Engineer: This site sets leucines and a phenylalanine among lysines, arginines and acidic residues, so a binder has to cover greasy patches while accommodating the charges around them. The target is a YlxQ family RNA-binding protein from Bacillales, possibly just one domain of it.

Target sequence: MKVGREKWISLLGLAARARELVSGEELVINDIRRKNVYLVLISADASAATAKKIQDKCQHYDIPYKVGADRFVLGSAIGKAERVVIGVKSKGFAGKISDLMDQ

Starting nanobody (VHH): QVQLVESGGGLVRPGGSLRLSCAASGSTSGLFLMGWYRQAPGKQRELVARIFDKGTTEYADSVKGRFTISRDNAKNAVYLQMNSLKPEDTAVYYCNALLLTETGEEYWGQGTQVTVSS

Predicted complex (target, then binder):
């Protein structure tokens, strides 16, 4: 059985190739504080502590976030083994990724 | 398959202007993003400007206020108006297109030379 890849996952990969992503908890938090990201993605399998920490930072700095996929899907999409937290530094990519995730 | 054809490059004096054009042909369904990158000798390819399917634009800091990107969706074409050109703008300019298909596809043009020199 061949399972199609969701479009927002594919677009995340394109954003990575365009160098419009930051990944990893500390680097993403730094860019949240600087308002250098327009969307934060959190893997659905993130620990409760990590998810709350990132979500609280996003809410404080008025940065939207979305939860989806797992750390291995997110990591693979951007050329990493696994990633729990990803920040999107481009408004255009962020808007489209968010729209596709809401479908 | 998508083919990107750039035109409009050339030699211009500092302070001059050029307008680059890029047309996409072929299977352009799902065309999401078009833009321009440039590469000077010995340097990495860098973003210059891009425009999304809904019209949002993004520019490199070094070209803000001098360059304007626009898009003609009916023609699947993108244009880069380059004003107040400087020697550091000298590079090969590449058209780039991203198609948001199920797999995501990226295409590049062959490049057009822009030279800004006295």
């Amino acid at each position: 059985m061949k399972v199609g890849r969701e479009k927002w996952i594919s677009l995340l990969g394109l954003a990575a190739r365009a160098r419009e992503l930051v990944s990893g908890e500390e680097l993403v938090i730094n860019d949240i504080r600087r308002k250098n990201v327009y969307l934060v993605l959190i893997s659905a399998d993130a620990s409760a502590a990590t998810a709350k920490k990132i979500q609280d930072k996003c809410q404080h700095y008025d940065i939207p976030y979305k939860v989806g996929a797992d750390r291995f899907v997110l990591g693979s999409a951007i050329g990493k083994a696994e990633r729990v937290v990803i920040g999107v530094k481009s408004k255009g990519f962020a808007g489209k990724i968010s729209d596709l995730m809401d479908q | 398959q998508v083919q990107l054809v750039e035109s409009g490059g050339g030699l211009v004096r500092p302070g001059g202007s050029l307008r680059l054009s890029c047309a996409a042909s072929g299977s352009t369904s799902g065309l999401f993003l078009m833009g321009w990158y440039r590469q000077a000798p010995g340097k990495q390819r860098e973003l210059v400007a891009r425009i999304f399917d809904k019209g949002t634009t993004e520019y490199a800091d070094s070209v803000k206020g001098r360059f304007t990107i626009s898009r003609d969706n009916a023609k699947n074409a993108v244009y880069l108006q380059m004003n107040s050109l400087k020697p550091e703008d000298t590079a090969v300019y590449y058209c780039n297109a991203l198609l948001l298909t199920e797999t995501g596809e990226e295409y590049w043009g062959q490049g057009t030379q822009v030279t800004v020199s006295s």

Analyst: All structures and binding outcomes here are computed from modelled complexes, not measured. Numbering runs sequentially along each chain, with no antibody scheme. Each mutant is compared with the running best, initially the starting nanobody.

Engineer: What does L98Y do in the binder's CDR3?

Analyst: Predicted binding is essentially unchanged. Leucine rests against the target's L14 and F93. Tyrosine keeps both and reaches A18, while the binder's L100 gains contact with target S10. There seems to be room for a ring, but the extra contact brings no clear benefit, so leucine stays.

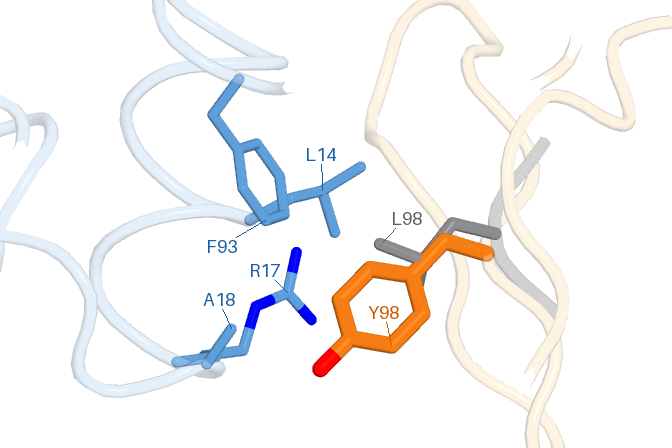
L98Y beside target L14, R17, A18 and F93, with the old side chain gray, the new one orange and target residues blue. Only one of the repeated predictions is pictured each time, with dashes for its possible hydrogen bonds; the text goes by what most predictions agree on, which may be fewer bonds.

Engineer: And L100W, two residues along?

Analyst: It underperforms in silico. The binder's leucine nestles among the target's K7, L11, K96 and L100, where leucines and the hydrocarbon stems of lysines offer a nonpolar surface. The tryptophan mutant has no reliable pose, and my inference is that its double ring is too bulky.

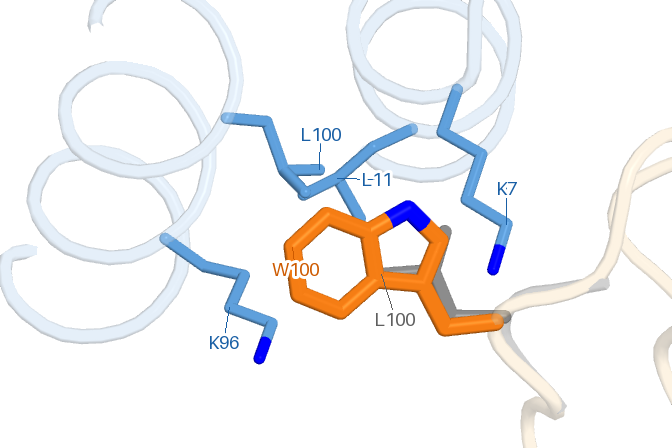
L100W laid onto the earlier design's pose, with target K7, L11, K96 and L100.

Engineer: How does F52L fare in CDR2?

Analyst: Predicted binding is sharply reduced. Phenylalanine lies against the target's G92 and F93, whereas leucine leaves the complex without a dependable placement. Glycine exposes backbone that a flat ring can cover closely, and a branched side chain may be a poor substitute, however hydrophobic.

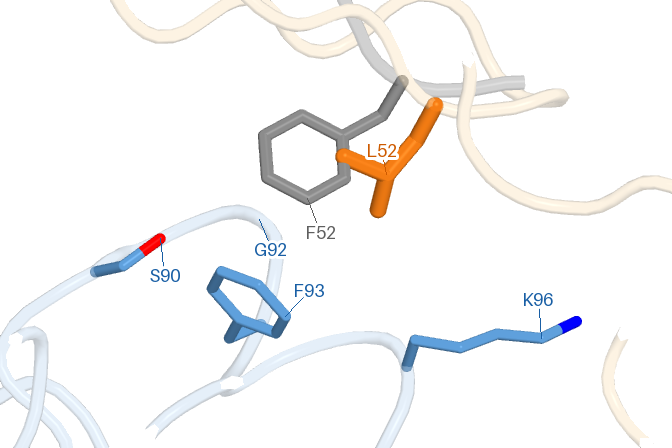
F52L with target S90, G92, F93 and K96.

Engineer: What about F32K, in CDR1?

Analyst: This mutant underperforms by a wide margin in silico. The original ring contacts target L11, F93 and K96, and with lysine the binding geometry becomes uncertain. A positive charge is plausibly unwelcome beside two nonpolar residues and another lysine.

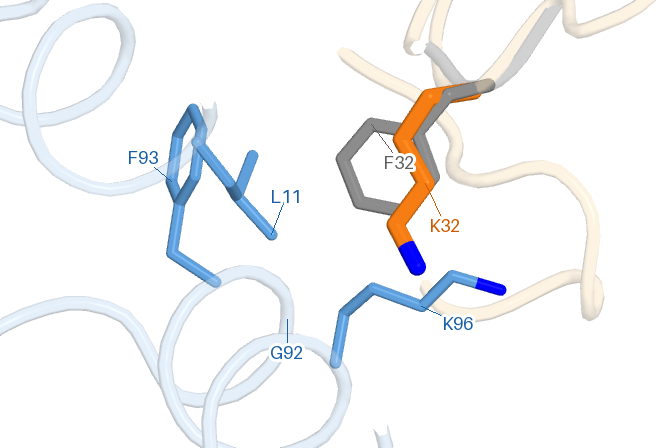
F32K laid onto the earlier design's pose, with target L11, G92, F93 and K96.

Engineer: What happens with E58Q in CDR2?

Analyst: There is a large reduction in predicted binding. Glutamate hydrogen-bonds to the target's S90 and to the backbone of K91 and G92. Glutamine is nearly the same shape, yet yields no trustworthy pose. Swapping an accepting oxygen for a donating amide group, and losing the charge, probably spoils that network.

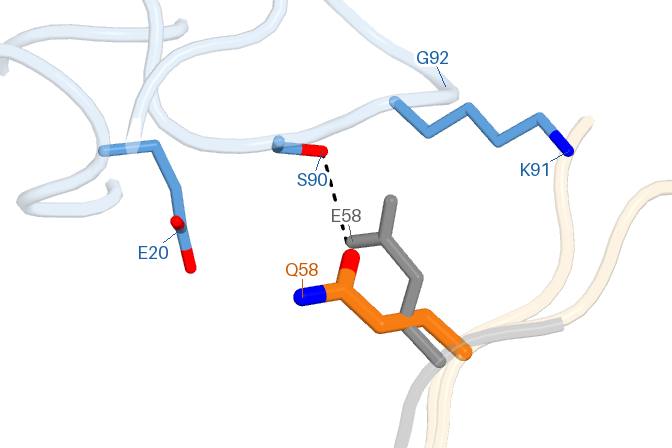
E58Q with target E20, S90, K91 and G92.

Engineer: How does R50H compare, in the same loop?

Analyst: It underperforms in silico. Arginine lies along the target's E20 and forms a salt bridge with it. Histidine, shorter and mostly neutral, only grazes A18 and E20. The binder's E58 gains some packing against target S90, but histidine apparently offers too little to make up for arginine.

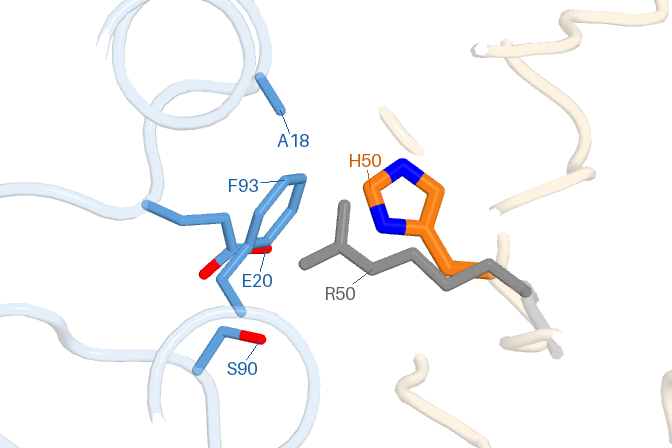
R50H with target A18, E20, S90 and F93.

Engineer: Back in CDR1, what does F32T give?

Analyst: Predicted binding is about the same. Of phenylalanine's target partners, L11, F93 and K96, threonine keeps only K96. The binder's F52 picks up K96 too, while its R50 loses packing against target E20. So the ring looks dispensable, and lysine's charge or length is the likelier trouble in F32K. The running best keeps phenylalanine.

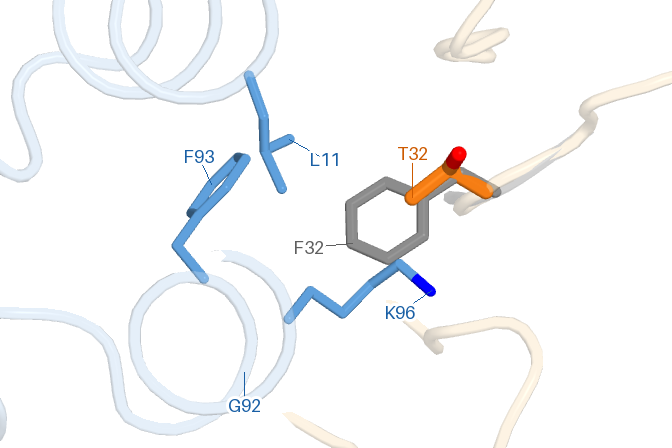
F32T with target L11, G92, F93 and K96.

Engineer: And E58S?

Analyst: Predicted binding is greatly reduced. Glutamate's hydrogen bonds to the target's S90, K91 and G92 give way to a complex with no settled pose. Serine is probably too short to span them. Taken with glutamine, this suggests that the position needs both reach and a carboxylate.

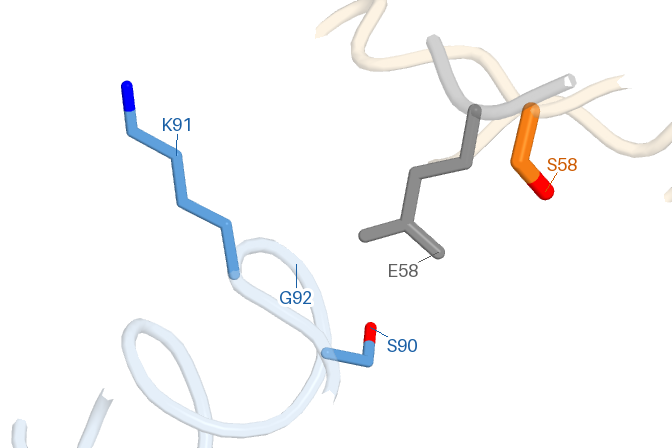
E58S with target S90, K91 and G92.

Engineer: What comes of E106L in CDR3?

Analyst: The replacement underperforms in silico. Glutamate only brushes the target's R17, and the leucine mutant cannot be placed reliably. Such a light contact does little to explain the loss, though a branched side chain may fit awkwardly here.

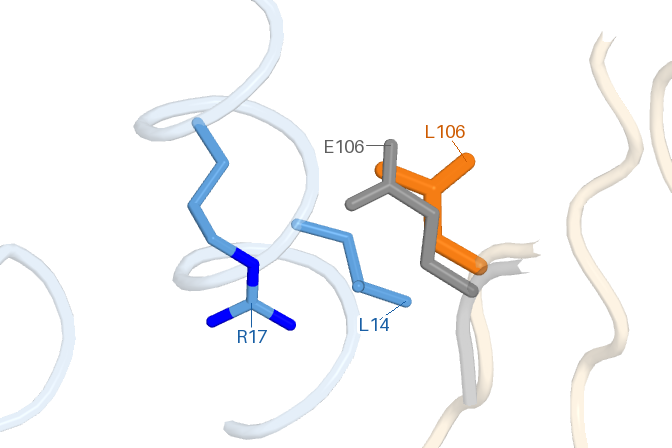
E106L with target L14 and R17.

Engineer: How about R50Y?

Analyst: Predicted binding is reduced. Tyrosine cannot reproduce arginine's salt bridge with target E20. The mutant's pose is too uncertain to show what the ring does instead, but presumably it gains too little in exchange.

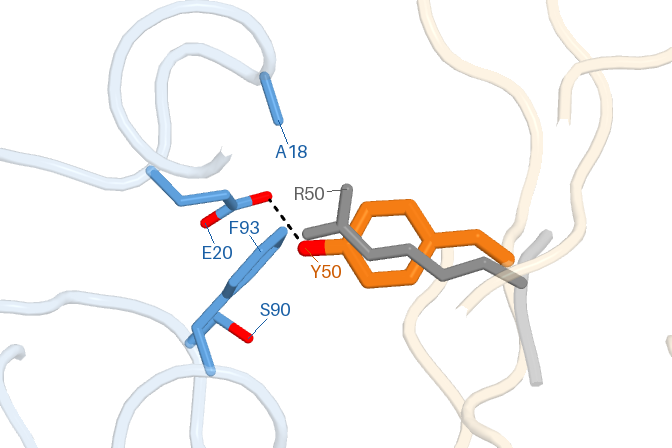
R50Y with target A18, E20, S90 and F93.

Engineer: What is the effect of T103N in CDR3?

Analyst: In silico it is roughly level with the running best. Threonine skims the target's S10, and asparagine skims both S10 and R17. Trading one small polar residue for another seems to matter little at the rim of the interface, and threonine is retained.

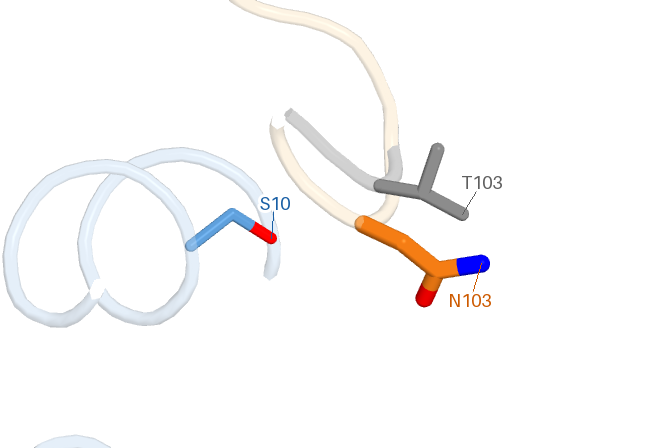
T103N with target S10.

Engineer: And F52H?

Analyst: That mutant underperforms in silico. Histidine still covers the target's G92 but loses phenylalanine's contact with F93. Its setback is smaller than leucine's, which fits the idea that flatness helps over the glycine, while a larger nonpolar ring is needed to engage F93 as well.

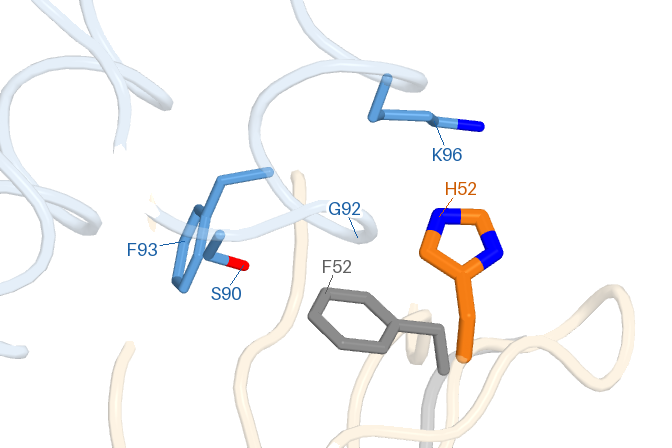
F52H with target S90, G92, F93 and K96.

Engineer: What does L100I do in the binder?

Analyst: It outperforms in silico and becomes the running best. Isoleucine meets the same target residues as leucine: K7, L11, K96 and L100. The partners therefore do not explain the gain. Branching closer to the backbone may refine the fit or steady the loop, without tryptophan's bulk.

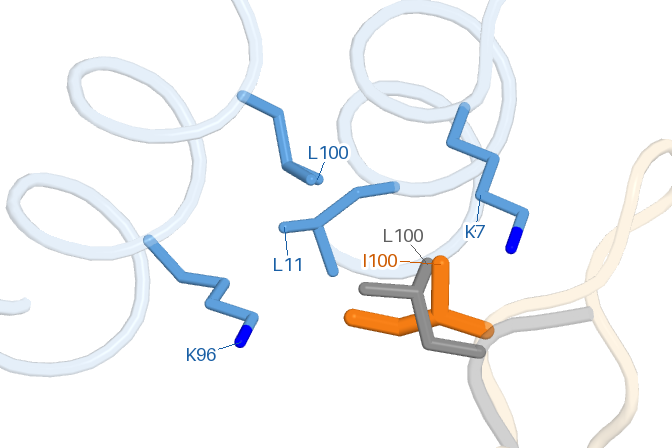
Binder L100I with target K7, L11, K96 and L100.

Engineer: On that background, how does E106M fare?

Analyst: Predicted binding is improved, and the replacement is carried forward with L100I. Glutamate has only glancing contact with the target's L14 and R17, whereas methionine packs against both. Its flexible, unbranched chain may follow the leucine and the arginine stem. Since E106L underperforms, albeit on the earlier background, hydrophobicity alone seems insufficient.

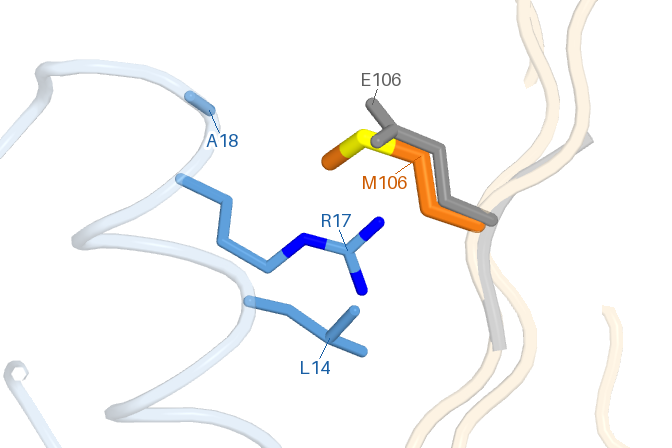
E106M with target L14, R17 and A18.

Engineer: What about R50W?

Analyst: Predicted binding is virtually unchanged. Tryptophan gives up the salt bridge to target E20 but spreads across A18, E20 and F93. Meanwhile the binder's E102 loses its backbone hydrogen bond to target S10. Broad packing can apparently offset the missing charge pair, which the smaller histidine and tyrosine rings do not manage. Arginine stays in the running best.

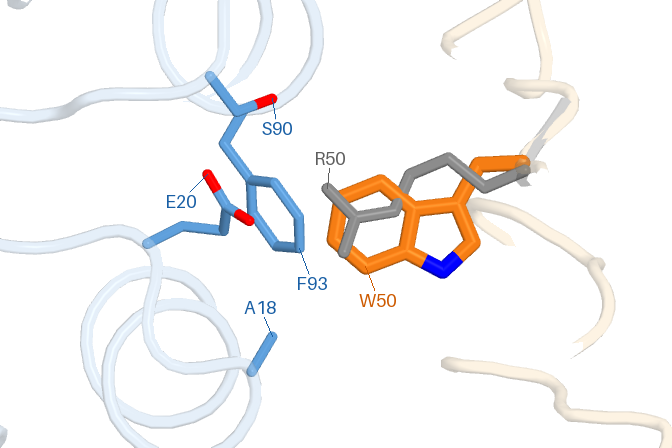
R50W with target A18, E20, S90 and F93.

Engineer: How does T101M turn out in CDR3?

Analyst: It underperforms heavily in silico. With threonine, this position makes a backbone hydrogen bond to the target's S10. With methionine, that bond is gone and only a faint contact with K7 is seen. Because the bond comes from the main chain, the side chain probably acts indirectly, by shaping the loop.

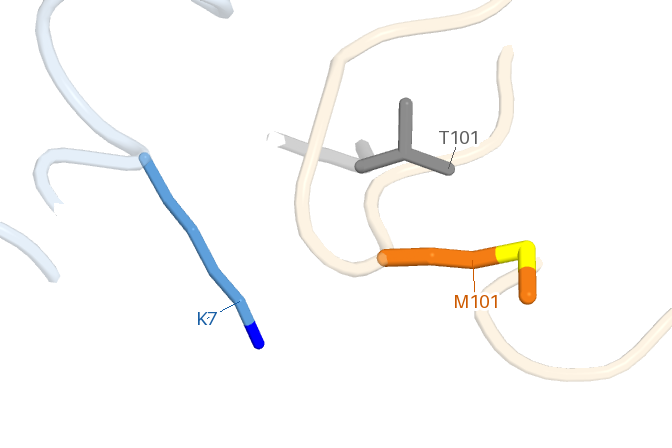
T101M with target K7.

Engineer: And T28I, in CDR1?

Analyst: This mutant outperforms the running best in silico and takes its place, keeping L100I/E106M. Neither threonine nor isoleucine makes a persistent contact with the target, so the interface offers no explanation. An effect on the conformation of CDR1 is possible, but that is conjecture.

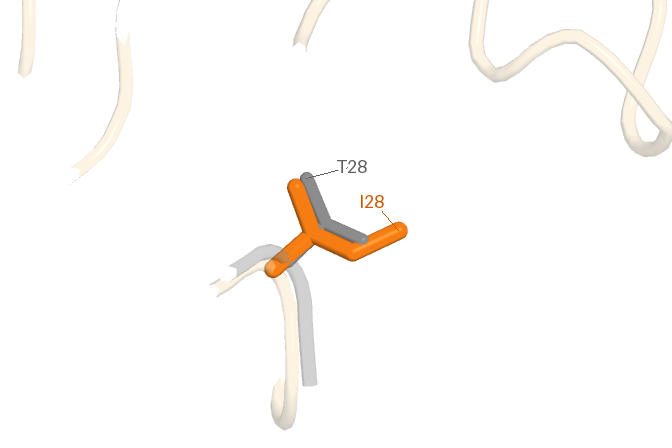
T28I, with no target residue close enough to be drawn.

Engineer: What does T101A give?

Analyst: Predicted binding is reduced. In the current running best, threonine lightly touches the target's K7 and S10. Alanine keeps only the K7 contact, and the binder's neighbouring I100 loses its packing against target L100. With both a longer and a shorter replacement underperforming, threonine may be helping to hold CDR3 in position.

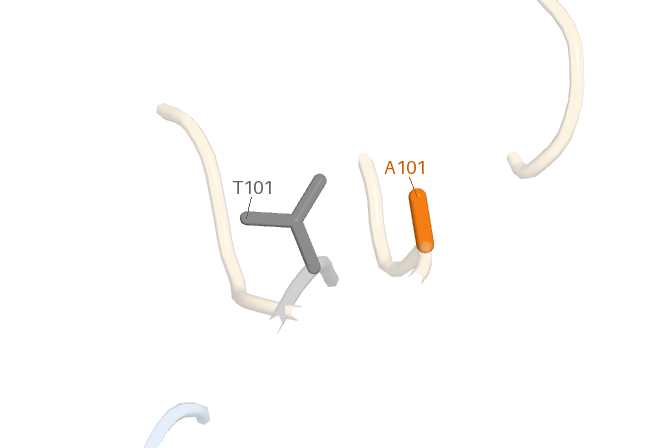
T101A, with no target residue close enough to be drawn.

Engineer: What about E102Q, next door?

Analyst: Predicted binding shows no real change. Glutamate sits against the target's G4 and hydrogen-bonds to its backbone. The glutamine mutant instead uses its own backbone to bond to target S10. One polar contact seems to stand in for another, so the running best keeps glutamate.

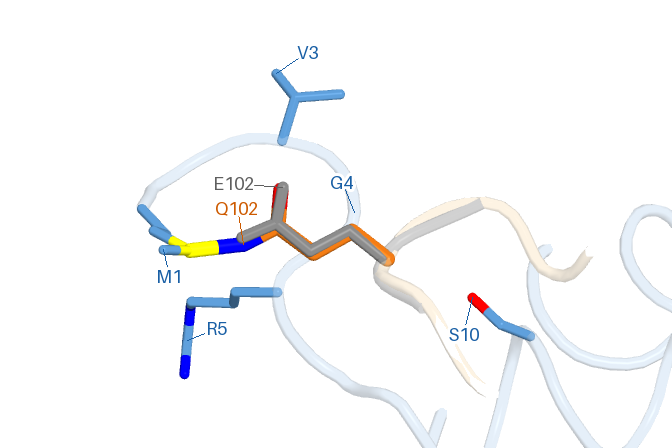
E102Q with target M1, V3, G4, R5 and S10.

Engineer: Which design comes out best overall?

Analyst: The one carrying T28I/L100I/E106M. Its predicted binding is greatly improved over the start, and its interface is modelled with confidence.

Final sequence: QVQLVESGGGLVRPGGSLRLSCAASGSISGLFLMGWYRQAPGKQRELVARIFDKGTTEYADSVKGRFTISRDNAKNAVYLQMNSLKPEDTAVYYCNALLITETGEMYWGQGTQVTVSS

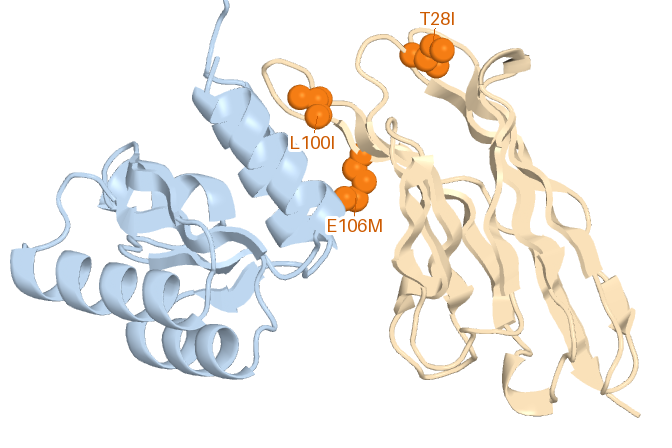
The whole final complex, with the target pale blue, the binder pale orange and side chains that differ from the start as orange spheres.

Engineer: So what does this target want from a binder?

Analyst: The predictions favor nonpolar cover around the target's F93, supplied by the binder's F32, L33, F52 and L98. Of those probed, position 52 is the most exacting and prefers phenylalanine, while 32 tolerates threonine and 98 tolerates tyrosine. In CDR3, they favor isoleucine at 100 against target K7, L11, K96 and L100, and methionine at 106 against target L14 and R17. Isoleucine at binder position 28 is also favored, for reasons that remain unclear.

On the polar side, they favor keeping the binder's E58 for target S90 and the K91 and G92 backbone, even though it lies near the like charge of target E20. Binder position 50 takes arginine to pair with that E20, or tryptophan to pack broadly. The final model also has salt bridges from binder D53 to target K96 and from binder K54 to target D99, plus a backbone hydrogen bond between framework R45 and target R19, though no mutant tests these. Threonine is preferred at binder position 101, while 102 and 103 each accept a similar polar residue.

The binder replacements to avoid, by these predictions, are lysine at 32, histidine or tyrosine at 50, leucine or histidine at 52, glutamine or serine at 58, tryptophan at 100, methionine or alanine at 101, and leucine at 106.